Interviewer: What surface of the target does the binder cover?

Designer: The target is a bacterial T9SS C-terminal target domain-containing protein, and the binder, a nanobody, lies along an exposed strand rich in tyrosine and isoleucine. The structures and binding outcomes here are computer predictions, not measurements.

Interviewer: The target sequence is: MLSVKPISENIPNEFQLYQNYPNPFNPSTEIKFSIPNDVHVNIRIYNLTGEEVLTLLDEDKTTGYYSIIFEGSNFASGVYFYKLEAGSFSDVKKMVLIK

The starting nanobody is: QVQLQESGGGLVMTGGSLRLSCAVSGRTRSIQAMAWFRQAPGKEREFVSGMNLYGGSTYSADSVKDRFTISRDKTKNTVYLQMNSLKPEDTAVYYCAASLLGLWGGRHRPGKYDYWGQGTQVTVSS

Structure prediction before any mutation:
């Protein structure tokens, strides 16, 4: 059996923020993202009114495919948004906490 | 403030077995992935085996996947590397590494890991 996957296929070609899984969630969910170069990465959680309720990640990261767990035990059931900011890239997605 | 401490290295004969341990202390709840790397003299540090702690999935380099097994003791905050059927080419300093993020691509890259142990020597003799 031959290996056909070169190591470079594990380097992302683009910034991407993925939909969390599971969704809806109780009480935790996994947020996946990718960054194609070394950059400062920020992930913030917002409620329906647009107020920031948590800074989930605020770190310099090298290029890669990453995930982070949002632990919702201390938050009320409802709709939340998570926003990735990385250099000039920005994206936001919705998640639903049902406890 | 996570500290990693390896143990269990030593001298073993070809065909033998060793189990390495990595004790994790400090703010252990922040760690989402762990891995073992090794470095032989004159070579670059290379990935051996790793796991994402959320979900428990494991990954190993092709050269060791049938001989080495990574595991975790949930109660002791300790990650292990069981090394069987050891060969002289397995001789290296073995390092434990931890990431504050889960990794689902590029796990082989040392730069993905935020904390490192000091290493434990494994020497496999003929």
């Amino acid at each position: 059996m031959l290996s056909v996957k070169p190591i470079s296929e594990n380097i992302p070609n683009e910034f991407q923020l993925y939909q969390n899984y599971p969704n809806p969630f109780n009480p935790s969910t996994e947020i996946k993202f990718s960054i194609p170069n070394d950059v400062h990465v920020n992930i913030r959680i917002y409620n329906l009114t647009g107020e920031e309720v948590l800074t989930l990640l605020d770190e310099d990261k090298t290029t890669g495919y990453y995930s982070i767990i949002f632990e919702g035990s201390n938050f009320a059931s409802g709709v939340y948004f998570y926003k990735l900011e990385a250099g000039s890239f920005s994206d936001v997605k919705k998640m639903v906490l049902i406890k | 403030q996570v500290q990693l401490q390896e143990s269990g290295g030593g001298l073993v004969m070809t065909g033998g077995s060793l189990r390495l341990s990595c004790a994790v202390s400090g703010r252990t709840r922040s760690i989402q992935a762990m891995a073992w790397f090794r470095q032989a003299p004159g070579k670059e540090r290379e990935f051996v085996s790793g796991m994402n702690l959320y979900g428990g999935s494991t990954y190993s380099a092709d050269s060791v996947k049938d001989r080495f097994t990574i595991s975790r003791d949930k109660t002791k905050n300790t990650v292990y590397l069981q090394m069987n059927s050891l060969k002289p080419e397995d001789t290296a300093v073995y390092y434990c590494a931890a990431s504050l993020l889960g990794l689902w691509g590029g796990r082989h890259r040392p730069g993905k890991y935020d904390y490192w142990g000091q290493g434990t020597q494994v020497t496999v003799s003929s």

Numbering is sequential along each chain, so residues from 100 upward are always the binder's, here in CDR3. The first trial makes two changes, L101->M and G105->D. What do the original residues touch?

Designer: L101 rests against the target's L57, K61, Y66 and I68, while G105 grazes its Y65. The variant is a poorer predicted binder, with no reliable placement on the target. Methionine may fit less snugly, but either change could be responsible.

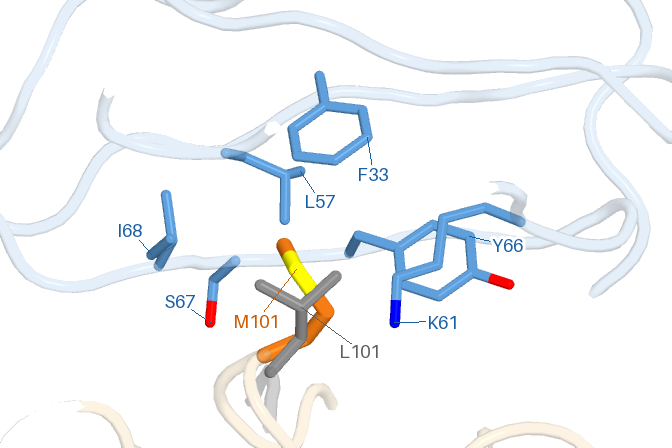
L101->M near target L57, K61, Y66 and I68, with old side chains gray, new ones orange and target residues blue. Throughout, dashed lines are the polar contacts of just the one model drawn; the text follows the consensus of the predictions, so the two can differ.

Interviewer: What about L101->R with G106->T?

Designer: L101 has those same partners, and G106 brushes target N10. The pair is predicted to destabilize the complex, and the binding mode becomes uncertain. Arginine plausibly suits a greasy patch beside a lysine badly.

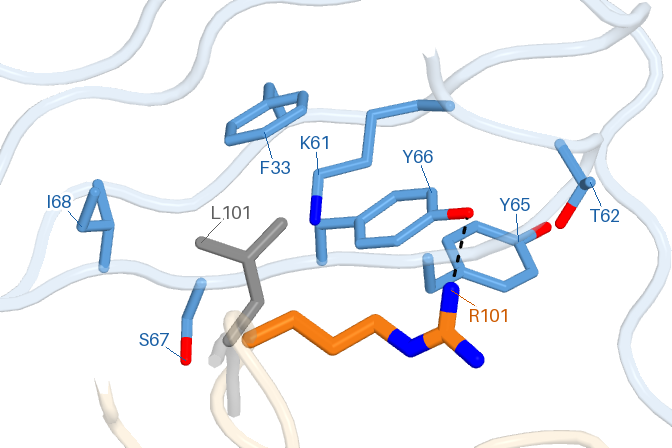
L101->R near target K61, Y66 and I68.

Interviewer: And Y54->P with G105->L?

Designer: The binder's Y54, in CDR2, leans on target I69, and G105 skims Y65. This is a poorer predicted binder with no dependable pose. Both changes restrict the backbone, which might disturb either loop.

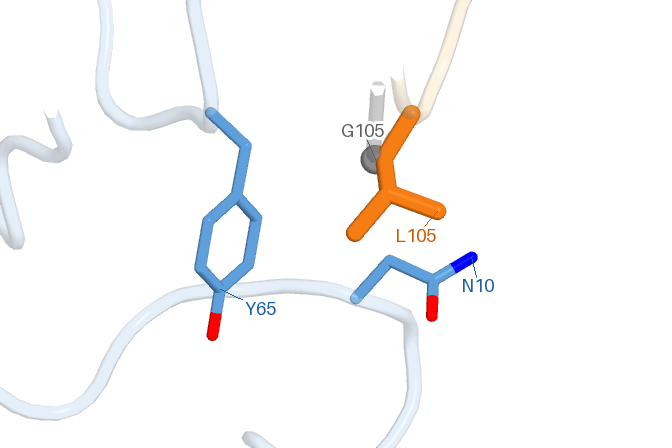
G105->L near target N10 and Y65.

Interviewer: Next come W104->Q and H108->L.

Designer: H108 has no lasting contact, but W104 touches target Y18, K32, Y65, Y66 and S67, hydrogen-bonding to the backbone of Y65 and Y66. The changes are predicted to destabilize the complex, leaving no trustworthy pose. Losing the broad indole ring is the likelier cause.

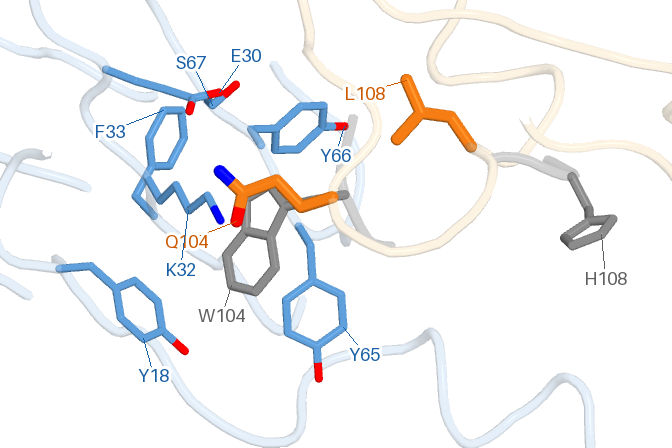
W104->Q and H108->L laid onto the earlier pose, near target Y18, K32, Y65 and Y66.

Interviewer: How do G106->R and D114->E fare?

Designer: G106 lightly touches target N10, and D114 forms a salt bridge with target K61. The result is a poorer predicted binder that cannot be placed with confidence. Arginine may crowd the loop, or the longer acid may misalign the bridge.

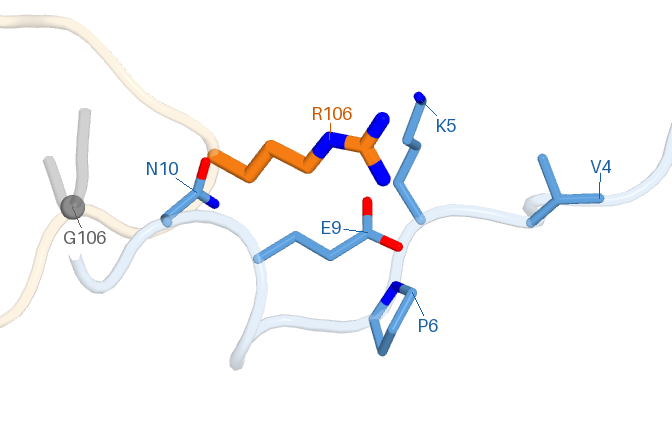
G106->R laid onto the earlier pose, near target K5, E9 and N10.

Interviewer: What happens with G106->A and R107->E?

Designer: G106 has only that touch on N10, and R107 has no steady partner. Together the changes are predicted to stabilize the complex, and they enter the working design. Both new residues hydrogen-bond to the backbone of target S8. The binder's F47 also reaches target I7, and its S57 and T58 reach target K5. Engaging this N-terminal stretch may explain the gain.

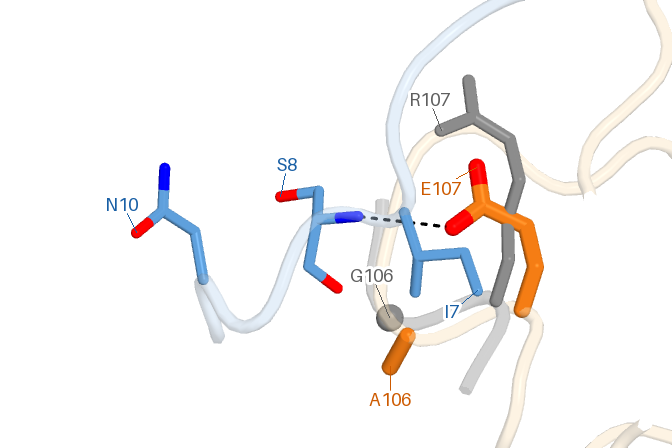
G106->A and R107->E near target I7, S8 and N10.

Interviewer: From there, G111->D and K112->Q?

Designer: G111 grazes target T62. K112 hydrogen-bonds to T62 and the T63 backbone and lies against Y66. This is a better predicted binder, so both changes stay. Q112 keeps those contacts and adds a hydrogen bond to Y66, while D111 still only grazes T62. The added bond may help, although the binder's Q32 loses contacts with target I68 and I69, and its S57 leaves K5.

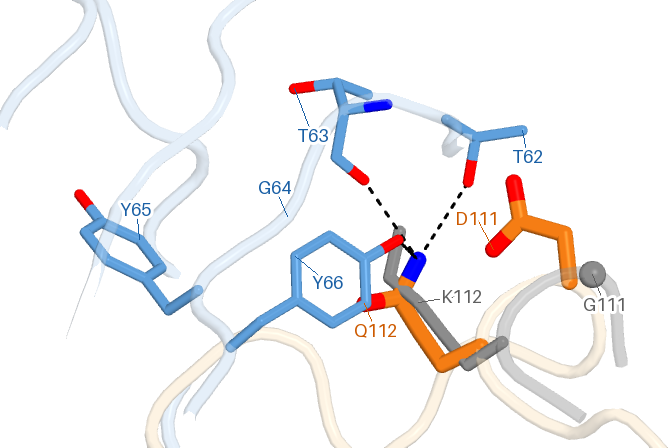
G111->D and K112->Q near target T62, T63 and Y66.

Interviewer: And L100->G alone?

Designer: L100 makes no consistent contact with the target. The change is predicted to stabilize the complex greatly and joins the working design. G100 makes no steady contact either, but the pose shifts, and Q112 loses its hydrogen bonds to target T62 and Y66. Contacts don't explain the gain; glycine may let CDR3 settle more comfortably.

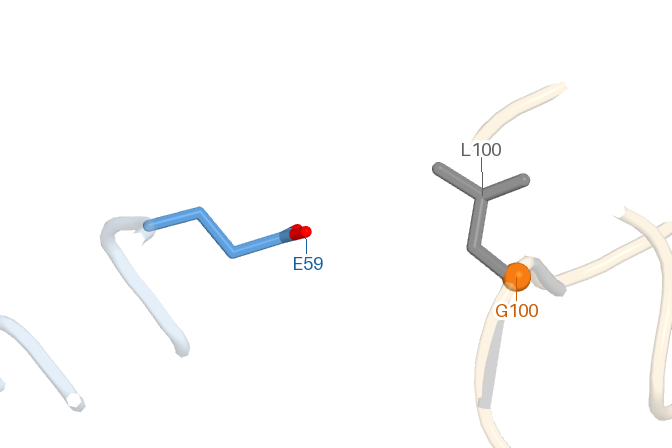
L100->G near target E59.

Interviewer: What of Y54->F with E107->I?

Designer: The binder's Y54 now rests on target E30 and I69, and E107 on N10. The variant is a far poorer predicted binder. F54 adds contacts with target S28 and T29, and Q112 regains its bond to Y66, but I107 has no steady partner and the D114 salt bridge disappears. Those losses, or the missing tyrosine hydroxyl, may outweigh the additions.

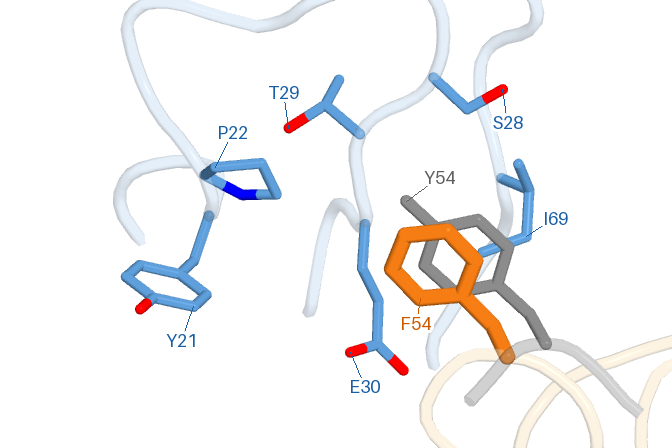
Y54->F near target S28, T29, E30 and I69.

Interviewer: Then L103->T and E107->D?

Designer: L103 sits against target Y66, and E107 against N10. These are predicted to destabilize the complex. T103 still meets Y66, while D107 merely brushes I7, N10 and I11. Threonine offers less nonpolar surface and aspartate less reach, and either could matter.

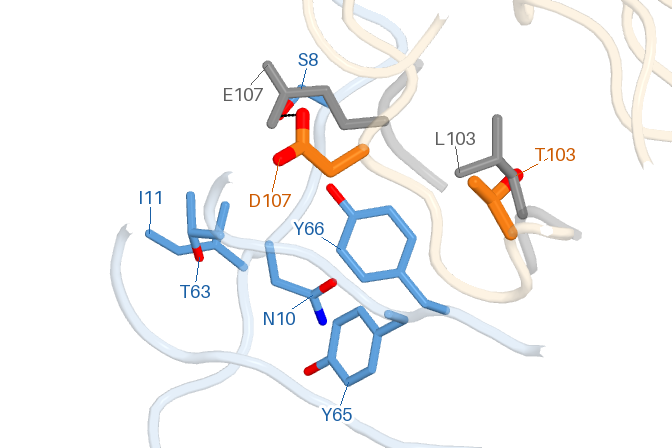
L103->T and E107->D near target N10, I11 and Y66.

Interviewer: What does Y54->L do by itself?

Designer: It replaces the binder's ring lying across target E30 and I69, and gives a poorer predicted binder. Leucine keeps I69 but loses E30, suggesting that tyrosine's reach and polar tip suit this spot.

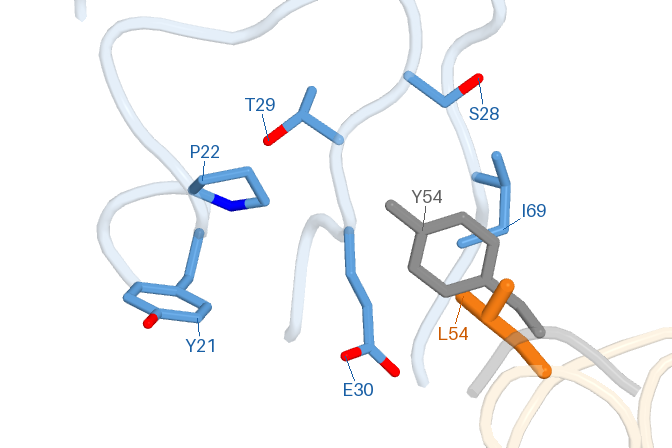
Y54->L near target E30 and I69.

Interviewer: And D111->Y?

Designer: D111 by now rests against target T62. The change is predicted to destabilize the complex. Y111 touches both T62 and T63, but the pose moves and the binder's Y54 loses target E30. The bulky ring may gain its local contact at the expense of the overall fit.

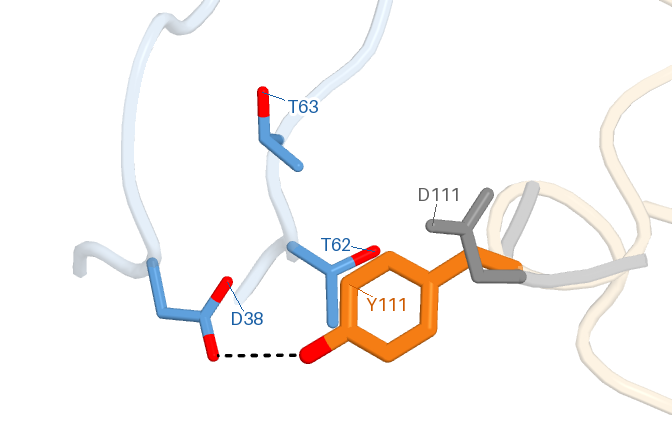
D111->Y near target T62 and T63, with the old binder laid onto the new pose.

Interviewer: How about Y54->R with L101->F?

Designer: The binder's Y54 spans target E30 and I69, and L101 covers the patch around L57 and I68. The pair yields a much poorer predicted binder with no credible pose. Phenylalanine may be too bulky for that patch, and arginine may be a poor substitute for the ring on I69.

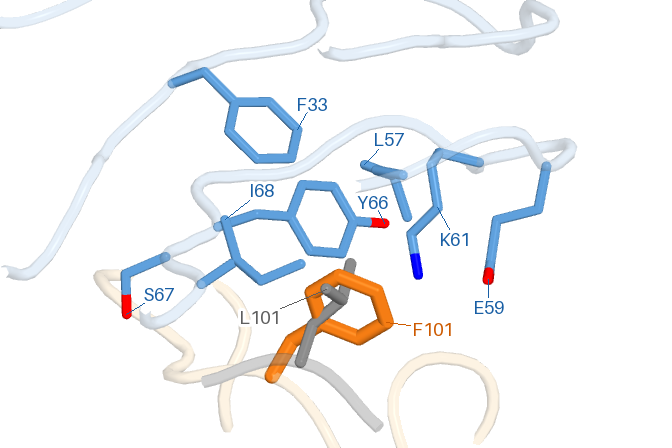
L101->F near target L57, K61, Y66 and I68.

Interviewer: Now L103->I with A106->G, which restores the original glycine.

Designer: L103 contacts target Y66, and A106 just reaches N10. This is a better predicted binder and becomes the working design. I103 stays on Y66, G106 skims E9, N10 and Y65, and E107 gains a backbone-to-backbone hydrogen bond with N10. Glycine's flexibility may permit that bond, though isoleucine could contribute too.

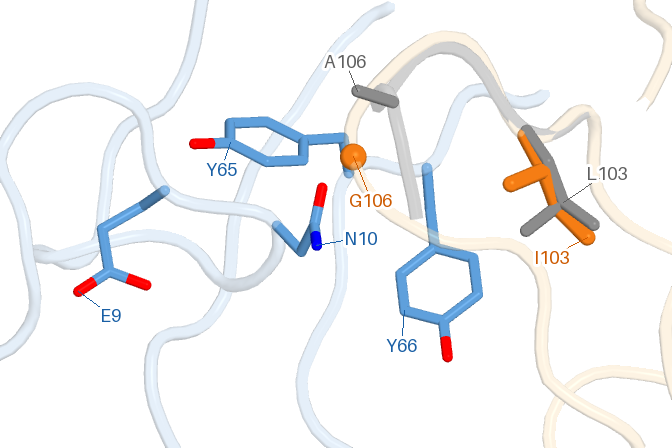
L103->I and A106->G near target E9, N10, Y65 and Y66.

Interviewer: What about W104->K?

Designer: W104 still lies among target Y18, K32 and Y65 to S67. This single change is predicted to destabilize the complex severely, and no convincing pose remains. Lysine, like glutamine earlier, probably cannot replace the ring's broad surface, and it would bring positive charge near target K32.

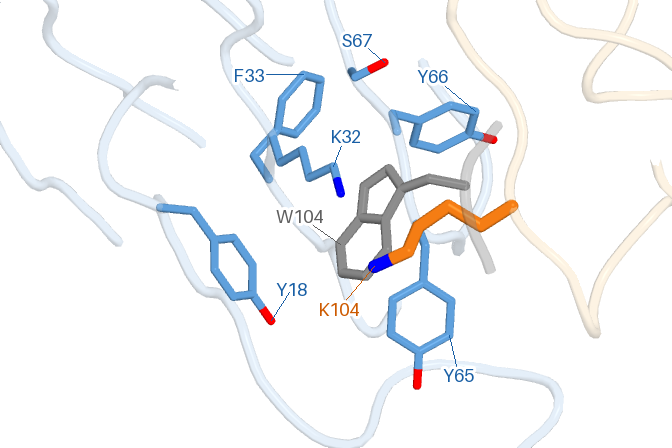
W104->K laid onto the earlier pose, near target Y18, K32, Y65 and Y66.

Interviewer: And L101->V with G105->F?

Designer: L101 touches target L57, K61, Y66 and I68, and G105 grazes Y65. The outcome is a poorer predicted binder. F105 gains packing against E9 and Y65, but V101 loses K61 and I68, so valine may be too short. Giving up glycine could also cost something.

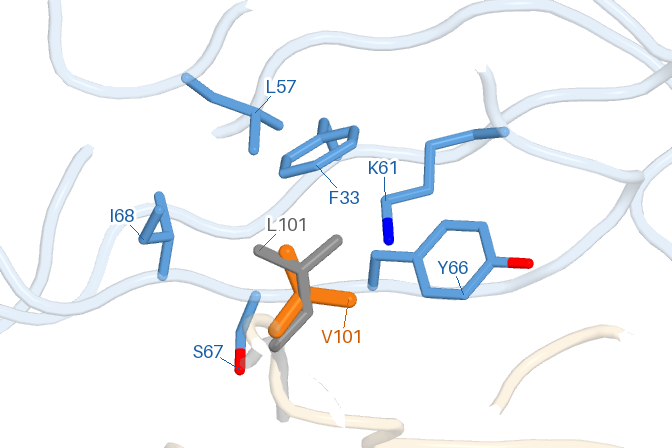
L101->V near target L57, K61, Y66 and I68.

Interviewer: What comes of I103->V and G106->Y?

Designer: I103 lies on target Y66, with G106 skimming E9, N10 and Y65. The pair is predicted to destabilize the complex. V103 keeps Y66 and Y106 only brushes E9 and N10, while E107 loses its backbone bond, W104 loses S67, and the binder's Q32 loses target I68. Tyrosine may distort the turn, though valine's part cannot be separated.

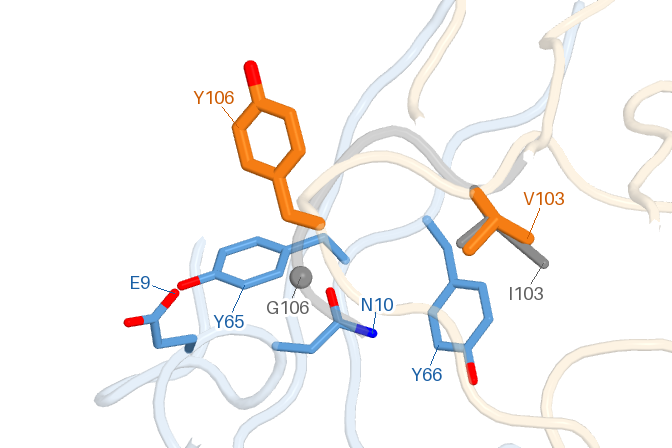
I103->V and G106->Y near target E9, N10, Y65 and Y66.

Interviewer: And G105->V with E107->W?

Designer: G105 lightly touches target Y65, and E107 both packs and hydrogen-bonds with N10. This is a far poorer predicted binder. V105 presses on N10 and Y65, but W107 finds no steady partner. I103 loses Y66, and W104 loses S67 and its backbone pairing with Y65. The added bulk seems to pry the loop off the strand.

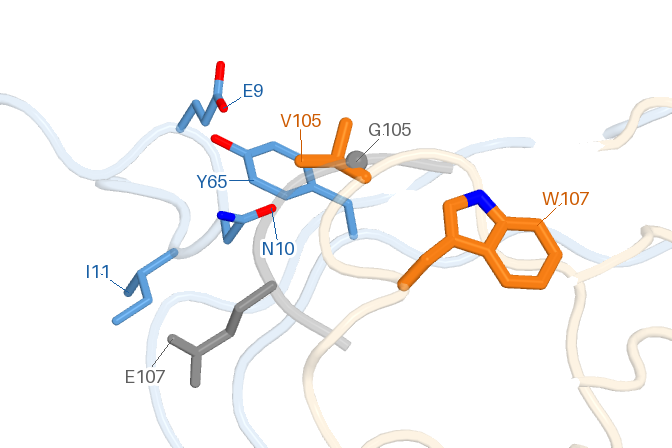
G105->V and E107->W near target N10 and Y65.

Interviewer: Which design is best overall?

Designer: The one carrying L100->G, L103->I, R107->E, G111->D and K112->Q. It is a far better predicted binder than the start, with a confidently modelled interface. Its sequence is: QVQLQESGGGLVMTGGSLRLSCAVSGRTRSIQAMAWFRQAPGKEREFVSGMNLYGGSTYSADSVKDRFTISRDKTKNTVYLQMNSLKPEDTAVYYCAASGLGIWGGEHRPDQYDYWGQGTQVTVSS

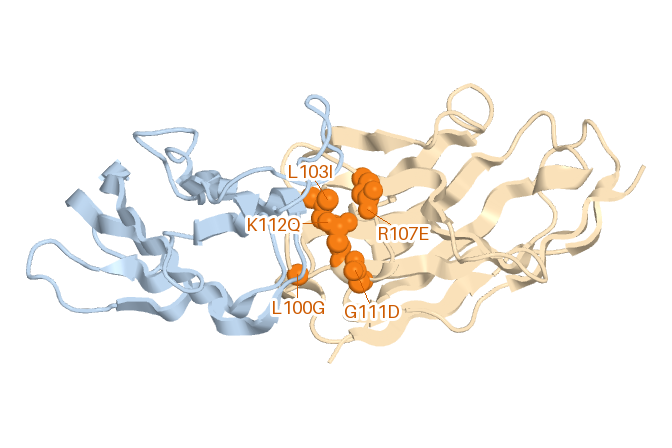
The final complex, with the target pale blue, the binder pale orange and side chains that differ from the start as orange spheres.

Interviewer: So what does this target want from a binder?

Designer: The predictions favor a CDR3 that pairs with the target's strand, through the backbones of G102 with S67 and W104 with Y65. Around that pairing they favor tryptophan at 104, leucine at 101 on the L57 and I68 patch, and a nonpolar residue such as isoleucine at 103 against Y66. The binder's Q32 and Y54 cover target I69, with tyrosine also reaching E30.

At the edges, they favor E107 on target N10, R109 hydrogen-bonding to T62 and T63, D111 on T62, Q112 on Y66, and D114 paired with K61, despite the nearby like charge of target E59. Glycine is favored at 100 and, in the final loop, at 105 and 106.

They disfavor lysine at 104, leucine at 54 and tyrosine at 111. Less certainly, since the changes came in pairs, they disfavor replacing L101 or adding bulky residues from 105 to 107. Extra contacts did not reliably improve predicted binding, and the one large gain came from removing a side chain that had no steady contact with the target.